Reading a nanobody interface on a thioredoxin family protein

The starting design is a 125-residue nanobody that rests its three binding loops, CDR1, CDR2 and CDR3, against a patch of loops on a thioredoxin family protein from Actinomycetes. Every structure here is a computed model, and every binding outcome is a prediction drawn from those models.

Target sequence: MRVQLLVIEDCPNSAVASNRLEAAFKLLGIDGASVVHRVMKTSADVLGTEFAGSPTITVDGLDLFPSTPTEELTCRVYSTPLGLQGAPTVEQLAAAFTARGLRKR

Starting nanobody: QVQLQESGGGLVQAGGSLRLSCTTSGFTSNSIGISWFRQAPGEEREFVGEITLFNGGTRYADSVKGRFTISRDNAKNTFYLQMNSLKTEDTAVYYCARLKGNYYGSTKVSSYDPWGQGTQVTVSS

Numbering is sequential along each chain and follows no antibody scheme. CDR3 runs alongside the target, hydrogen bonding backbone to backbone with its Cys75 and Val77 and reaching its Glu72. CDR1 and CDR2 also lean on target Val77, and CDR2 extends to target Asp10. Each variant is made from, and compared with, the best design so far, called the reference.

Should phenylalanine in place of both Asn102 and Tyr104 weaken binding? Asn102 hydrogen bonds to target Ser67 and Val77, while Tyr104 lies against target Cys75 and Val77. No, predicted binding is about the same, and the reference stays. Both backbone bonds survive and the rings reach target Leu84 and Pro12, perhaps offsetting the lost Ser67 bond and the contacts shed by binder Tyr103.

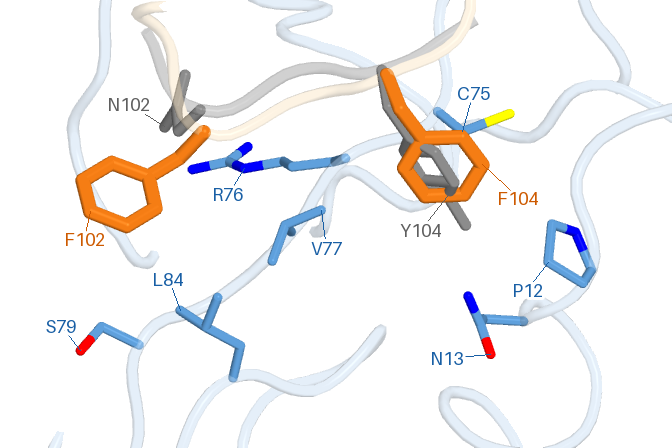
Phenylalanine at 102 and 104 near target Pro12, Val77 and Leu84, with old side chains gray, new ones orange and target residues blue. In every panel, a dashed line is a polar contact in that particular model; the description keeps to bonds found in a majority of the models.

What is expected of tyrosine in place of Ser106 and arginine in place of Thr107, where both original residues hydrogen bond to target Glu72? Probably much weaker binding. The model finds no reliable placement for this variant, so one can only suspect that the larger side chains fit poorly around the glutamate.

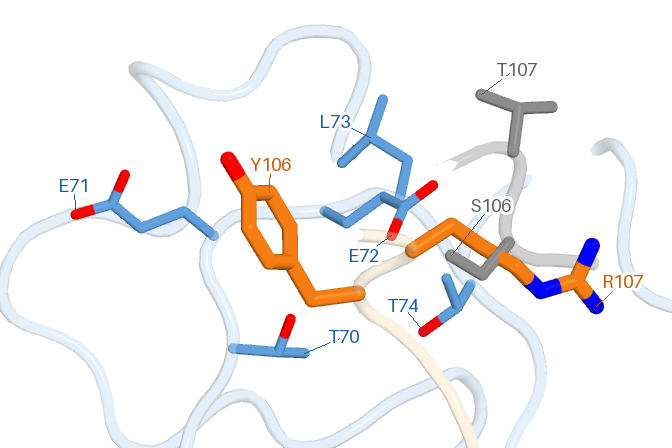
Tyrosine at 106 and arginine at 107 near target Glu72, laid onto the reference pose.

How does binding look with tryptophan in place of Ser29 and serine in place of Tyr103? Ser29 grazes target Leu84; Tyr103 covers target Ala52, Gly53 and Thr70 and bonds to the Thr68 backbone. Poor: predicted binding deteriorates sharply, leaving the pose uncertain. Serine may be too short to span that surface, though the tryptophan could also contribute.

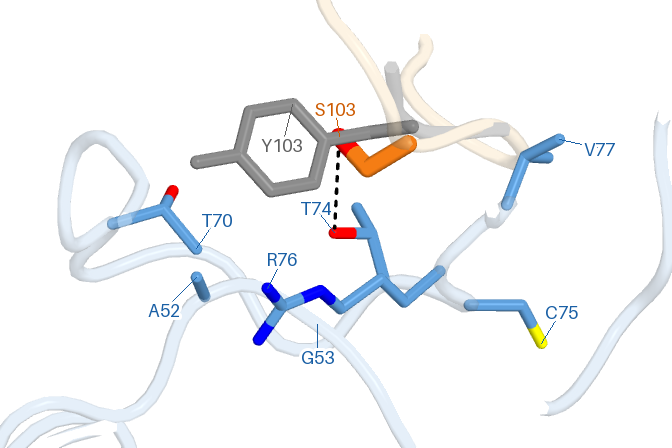
Serine at 103 near target Ala52, Gly53 and Thr70.

Do lysine in place of Arg59 and phenylalanine in place of Tyr103 make a better or a worse binder? The old residues bond to the target backbone at Asp10 and Thr68, respectively. A better one, by prediction, and it becomes the reference. Lys59 has no stable partner, while Phe103 rests on target Ala52, Gly53 and Thr74. Both hydrogen bonds are gone, so the contacts do not readily explain the gain.

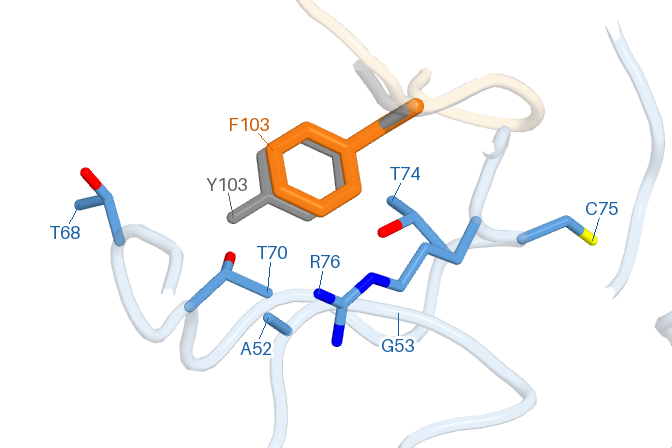
Phenylalanine at 103 near target Ala52, Gly53 and Thr74.

Does affinity go up or down with aspartate in place of Gly56, which has no lasting contact, and tyrosine in place of Phe103, which touches target Ala52, Gly53 and Thr74? Predicted affinity goes far down, and no convincing complex emerges. Tyrosine was accommodated in the starting design, so suspicion leans toward the added charge or lost flexibility at 56.

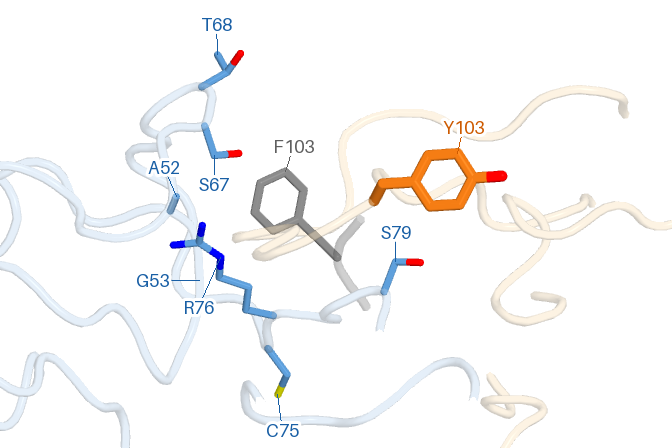
Tyrosine at 103 near target Ala52, Gly53 and Thr68, laid onto the reference pose.

Would glycine in place of Leu99 and tryptophan in place of Tyr104 make binding worse or better? Leu99 makes no consistent contact, whereas Tyr104 sits on target Cys75 and Val77. Better, the model predicts, and both mutations are carried forward. Trp104 keeps those contacts, adds target Pro12 and bonds through its backbone to target Thr74. CDR2 also engages further, with binder Asn55 bonding to target Asn13. The broader ring plausibly covers this nonpolar patch better, although Gly99 may help the loop settle.

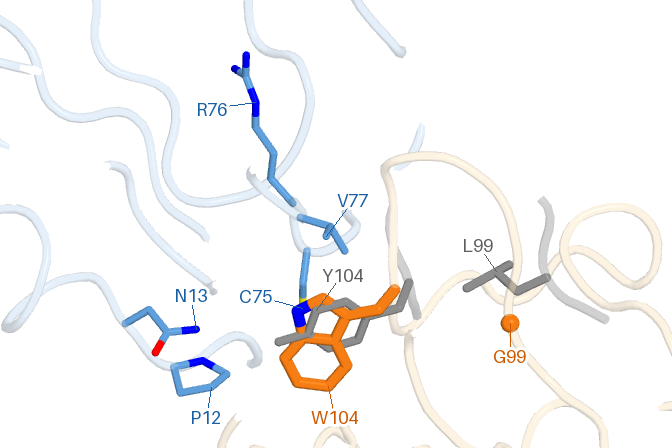
Tryptophan at 104 and glycine at 99, with target Pro12, Cys75 and Val77.

Should valine in place of Asn30 and asparagine in place of Lys108 bind worse than the reference? Asn30 skims target Leu84, and Lys108 lies against target Glu72. Yes, far worse in the prediction, with no dependable pose. Removing a positive charge beside the glutamate is one possible cause, but the CDR1 mutation cannot be excluded.

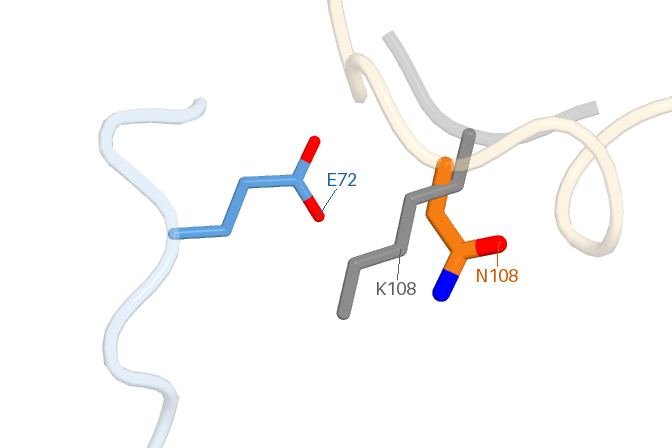
Asparagine at 108 beside target Glu72.

What outcome is expected from leucine in place of Ile32 and tyrosine in place of Phe103? Ile32 touches target Val77, and Phe103 now spans target Ala52, Gly53, Thr70 and Thr74. Probably diminished binding. Those contacts all persist, and tyrosine even regains the bond to the target's Thr68 backbone, which leaves the decline unexplained. An extra hydrogen bond does not guarantee a gain.

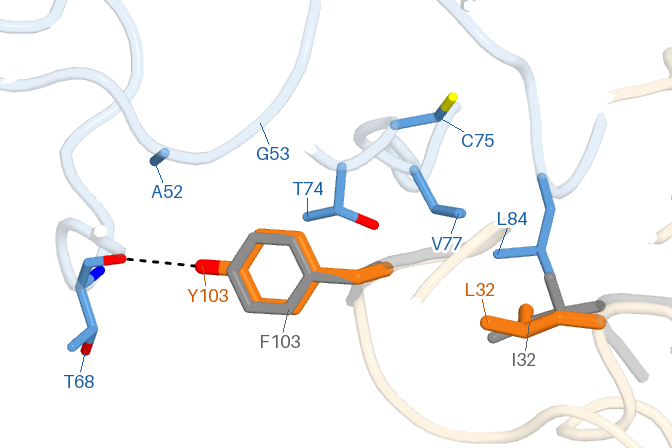
Tyrosine at 103 and leucine at 32, with target Ala52, Thr68 and Val77.

How does histidine in place of both Gly105 and Ser106 look? Gly105 brushes target Glu72 and Thr74, and Ser106 hydrogen bonds to both. Very poor; modelled binding falls steeply and the nanobody cannot be placed with confidence. This stretch of CDR3 may run too close to the target to accept two rings.

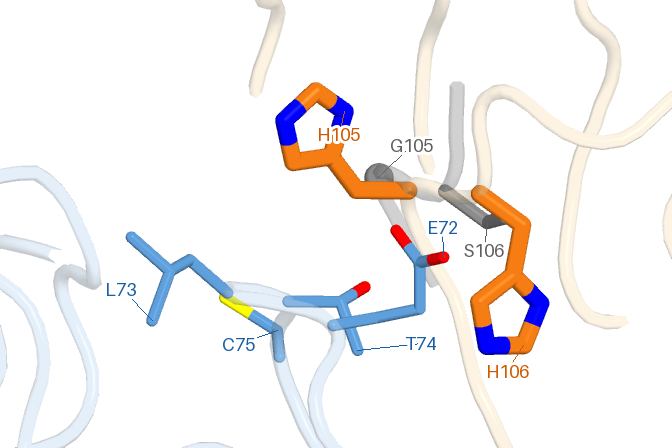
Histidine at 105 and 106 near target Glu72 and Thr74.

Is the binder better or worse with arginine in place of Lys59 and tyrosine in place of Trp104? Lys59 now lies along target Asp10, Cys11 and Cys75, and Trp104 covers target Pro12, Cys75 and Val77. It is predicted to be much worse. Arg59 hardly reaches Asp10, Tyr104 trades Pro12 for target Arg76, and the bond to target Asn13 disappears. Lysine and tryptophan may together keep CDR2 seated.

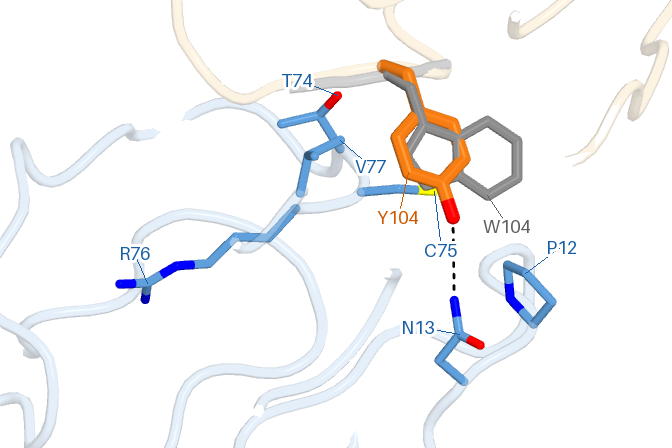
Tyrosine at 104 near target Pro12, Cys75 and Arg76.

Do tyrosine in place of Asn102 and leucine in place of Gly105 push affinity up or down? Asn102 pairs with the target's Val77 backbone, while Gly105 lightly touches target Glu72 and Thr74. Down, by a large computed margin, with no trustworthy pose. Position 102 accepted a ring earlier, which makes crowding at 105 the likelier cause.

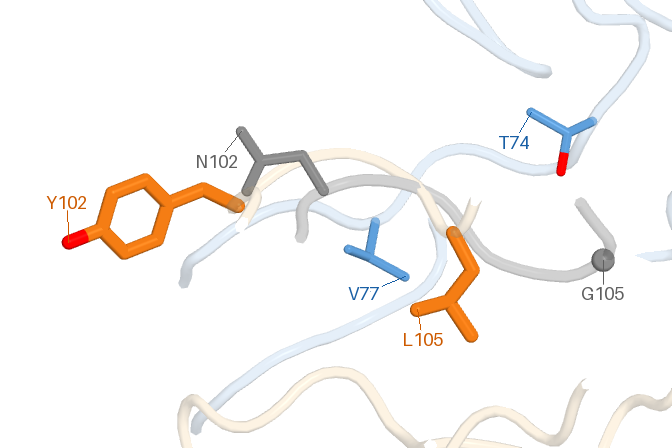
Tyrosine at 102 and leucine at 105 near target Thr74 and Val77.

Would tyrosine in place of both Phe103 and Trp104 help or hurt? Phe103 occupies the target patch around Ala52 and Thr70, and Trp104 the one around Pro12 and Val77. It is expected to hurt. Both tyrosines retain the local contacts, but binder Asn55 loses target Asn13, and binder Lys59 slips off target Asp10 and Cys11. This again suggests that tryptophan supports the neighboring loop.

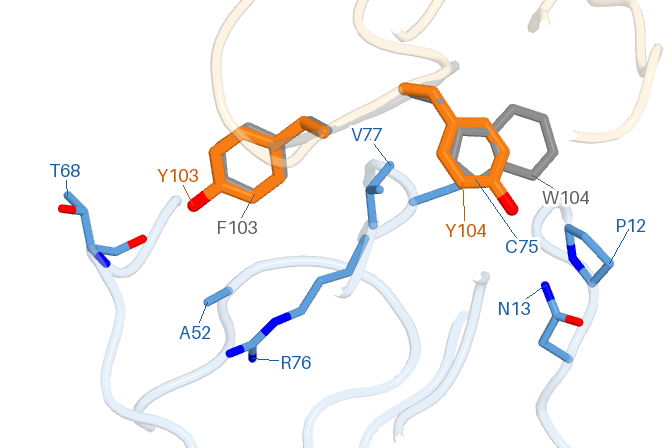
Tyrosine at 103 and 104 near target Pro12, Ala52 and Val77.

Should threonine in place of Ile32 and lysine in place of Phe103 weaken binding? Ile32 meets target Val77, and Phe103 meets target Ala52, Gly53, Thr70 and Thr74. No, this variant is predicted to bind better and becomes the reference. Thr32 still touches Val77, while Lys103 gives up Gly53 and bonds to the target's Thr68 backbone. Binder Lys59 and Asn102 gain bonds to the target's Leu73 backbone and Ser67, respectively. Lysine's carbon chain may stand in for the ring while its tip finds a polar partner, though Thr32 could share the credit.

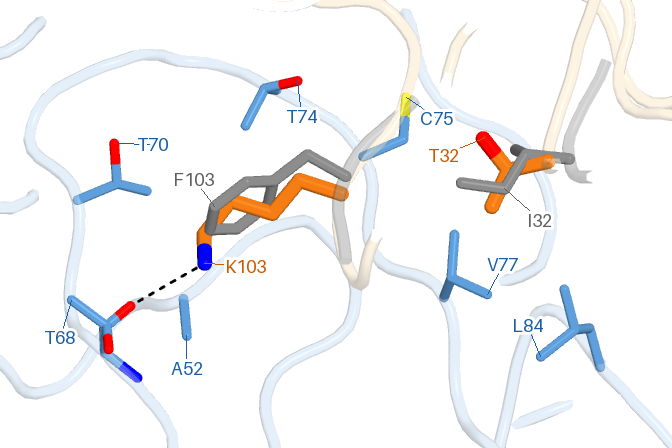
Lysine at 103 and threonine at 32, with target Thr68, Thr70 and Val77.

What should we expect from glycine in place of Ser31, which grazes target Leu84, and phenylalanine in place of Thr58, which grazes target Asp10 and Pro12? Greatly diminished binding, the model says. Both positions stay marginal, yet CDR2 loses its contacts with target Asn13 and Gly86, hinting at an indirect change in loop shape.

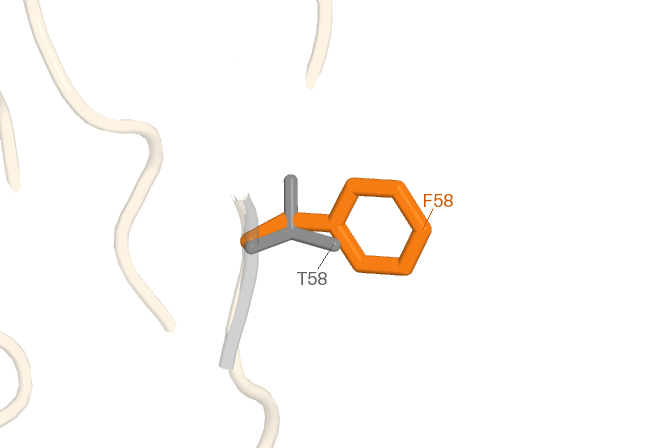
Phenylalanine at 58, with no target residue close enough to draw.

How does leucine in place of both Ser29 and Thr32 look for binding? Ser29 just reaches target Leu84, and Thr32 rests on target Val77. Poor, with a large predicted loss. Leu29 finds no stable contact, Leu32 keeps Val77, and the bond to target Asn13 breaks. These small shifts explain little of so large a drop.

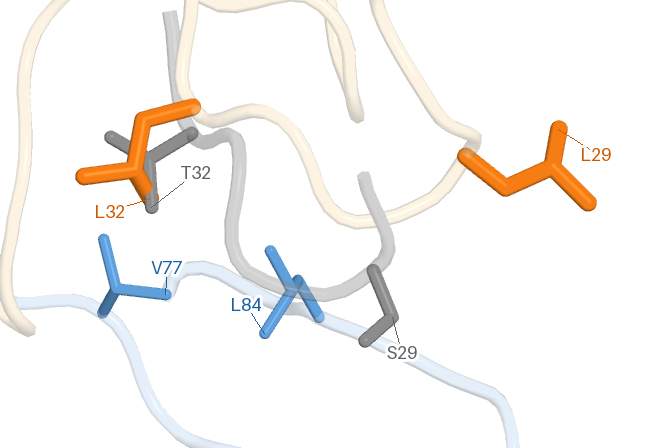
Leucine at 29 and 32, with target Val77 and Leu84.

Do histidine in place of Lys59 and methionine in place of Lys103 give a better or a worse binder? Besides their packing, these lysines bond to the target backbone at Leu73 and Thr68. A far worse one is predicted, without a settled pose. Histidine is shorter and methionine's side chain cannot donate a hydrogen bond, so both links may fail.

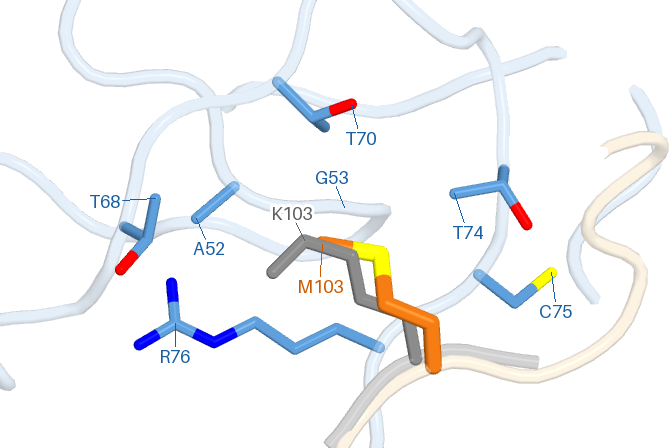
Methionine at 103 near target Ala52, Thr68 and Thr70.

Which way does affinity move with leucine in place of both Lys59 and Gly105? Lys59 contacts target Asp10, Cys11, Leu73 and Cys75, while Gly105 skims target Thr74. Steeply down in the model, which offers no clear binding arrangement. The lost amine may matter, and every variant that enlarges Gly105 has fared similarly.

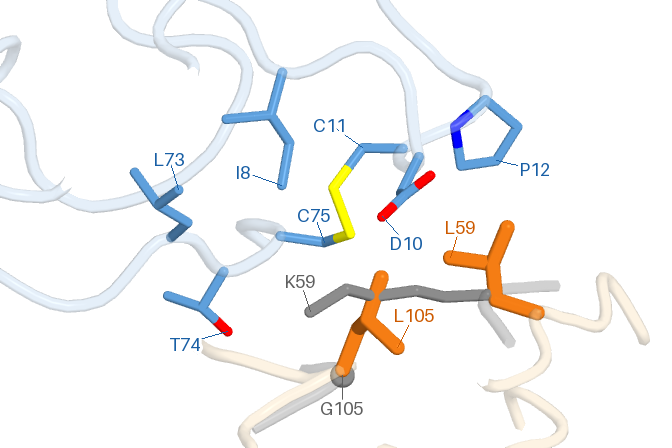
Leucine at 59 and 105 near target Asp10, Cys11 and Thr74.

Would glutamine in place of Phe54 and methionine in place of Asn102 make binding worse or better? Phe54 nestles against target Val77, Leu84, Gln85 and Gly86, and Asn102 bonds to target Ser67 and Val77. Much worse, according to the prediction. Gln54 keeps only Val77 and Gln85. Met102 gains packing but loses the Ser67 bond, and binder Lys103 and Trp104 both shed contacts. The new packing apparently cannot make up for these losses.

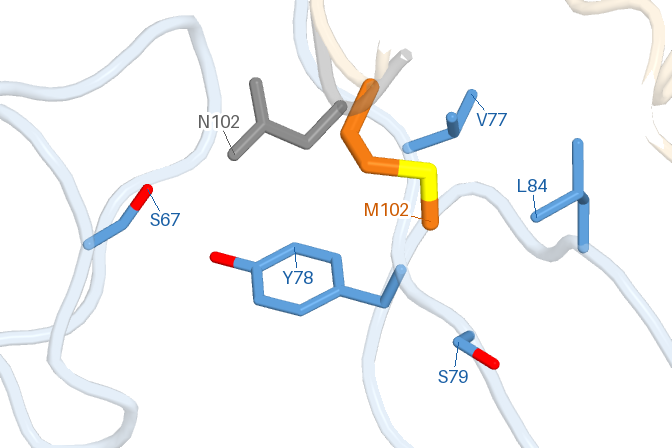
Methionine at 102 near target Val77, Tyr78, Ser79 and Leu84.

Should arginine in place of Lys59 and tyrosine in place of Trp104 bind worse than the present reference? Lys59 bridges target Asp10 and Leu73, while Trp104 covers target Pro12 and Cys75 through Val77. Yes, predicted binding is far worse. Arg59 holds no contact, Tyr104 misses Pro12, and CDR1 and CDR2 both lose contacts. Matching charge and aromatic character seems insufficient when the shapes differ.

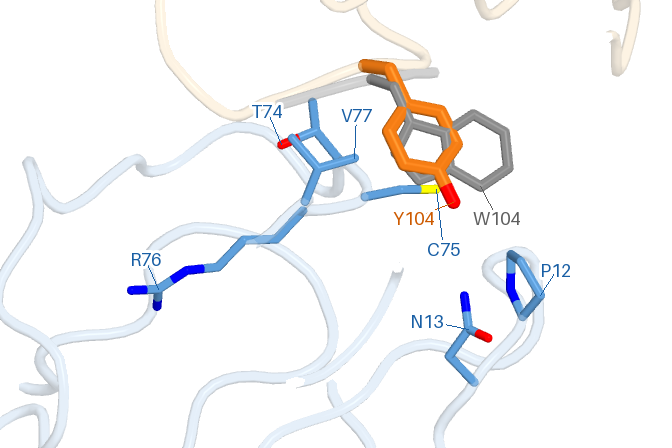
Tyrosine at 104 near target Pro12, Asn13 and Val77.

The best design overall carries Thr32, Lys59, Gly99, Lys103 and Trp104. It has a confidently modelled interface and is predicted to bind far better than the starting nanobody.

Final sequence: QVQLQESGGGLVQAGGSLRLSCTTSGFTSNSTGISWFRQAPGEEREFVGEITLFNGGTKYADSVKGRFTISRDNAKNTFYLQMNSLKTEDTAVYYCARGKGNKWGSTKVSSYDPWGQGTQVTVSS

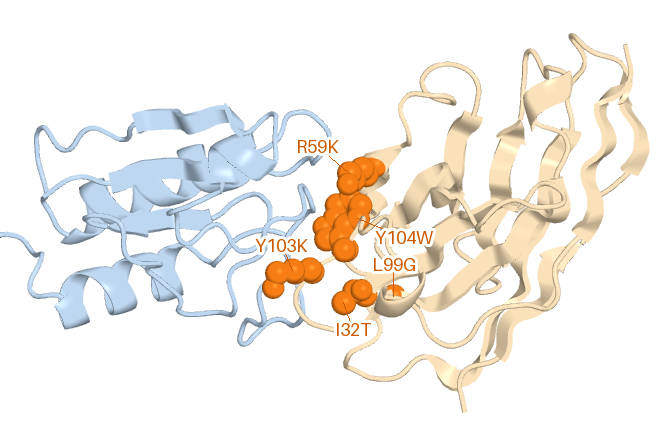
The final complex, with the target pale blue, the binder pale orange and side chains that differ from the start as orange spheres.

The predictions favor a binder whose CDR3 pairs with the target backbone at Cys75 and Val77. On that footing they prefer tryptophan at 104, broad enough to cover target Pro12 and Val77, and lysine at 103, long enough to pack and still reach the target's Thr68 backbone. Binder Asn102 bonds to target Ser67, while binder Ser106, Thr107 and Lys108 offer target Glu72 small polar groups and a positive charge.

Outside CDR3, they favor the ring of Phe54 against target Val77 and Leu84, Asn55 as a partner for target Asn13, a slender lysine at 59 and a compact threonine at 32. In the framework, binder Lys65 forms a salt bridge with target Asp10, although binder Asp62 puts a like charge nearby.

Because the mutations came in pairs, each single-position preference is an inference. With that caution, the predictions argue against bulk at binder positions 105 to 107, leucine at 32, and giving up Phe54, Lys59 or Trp104, even for a chemically similar residue.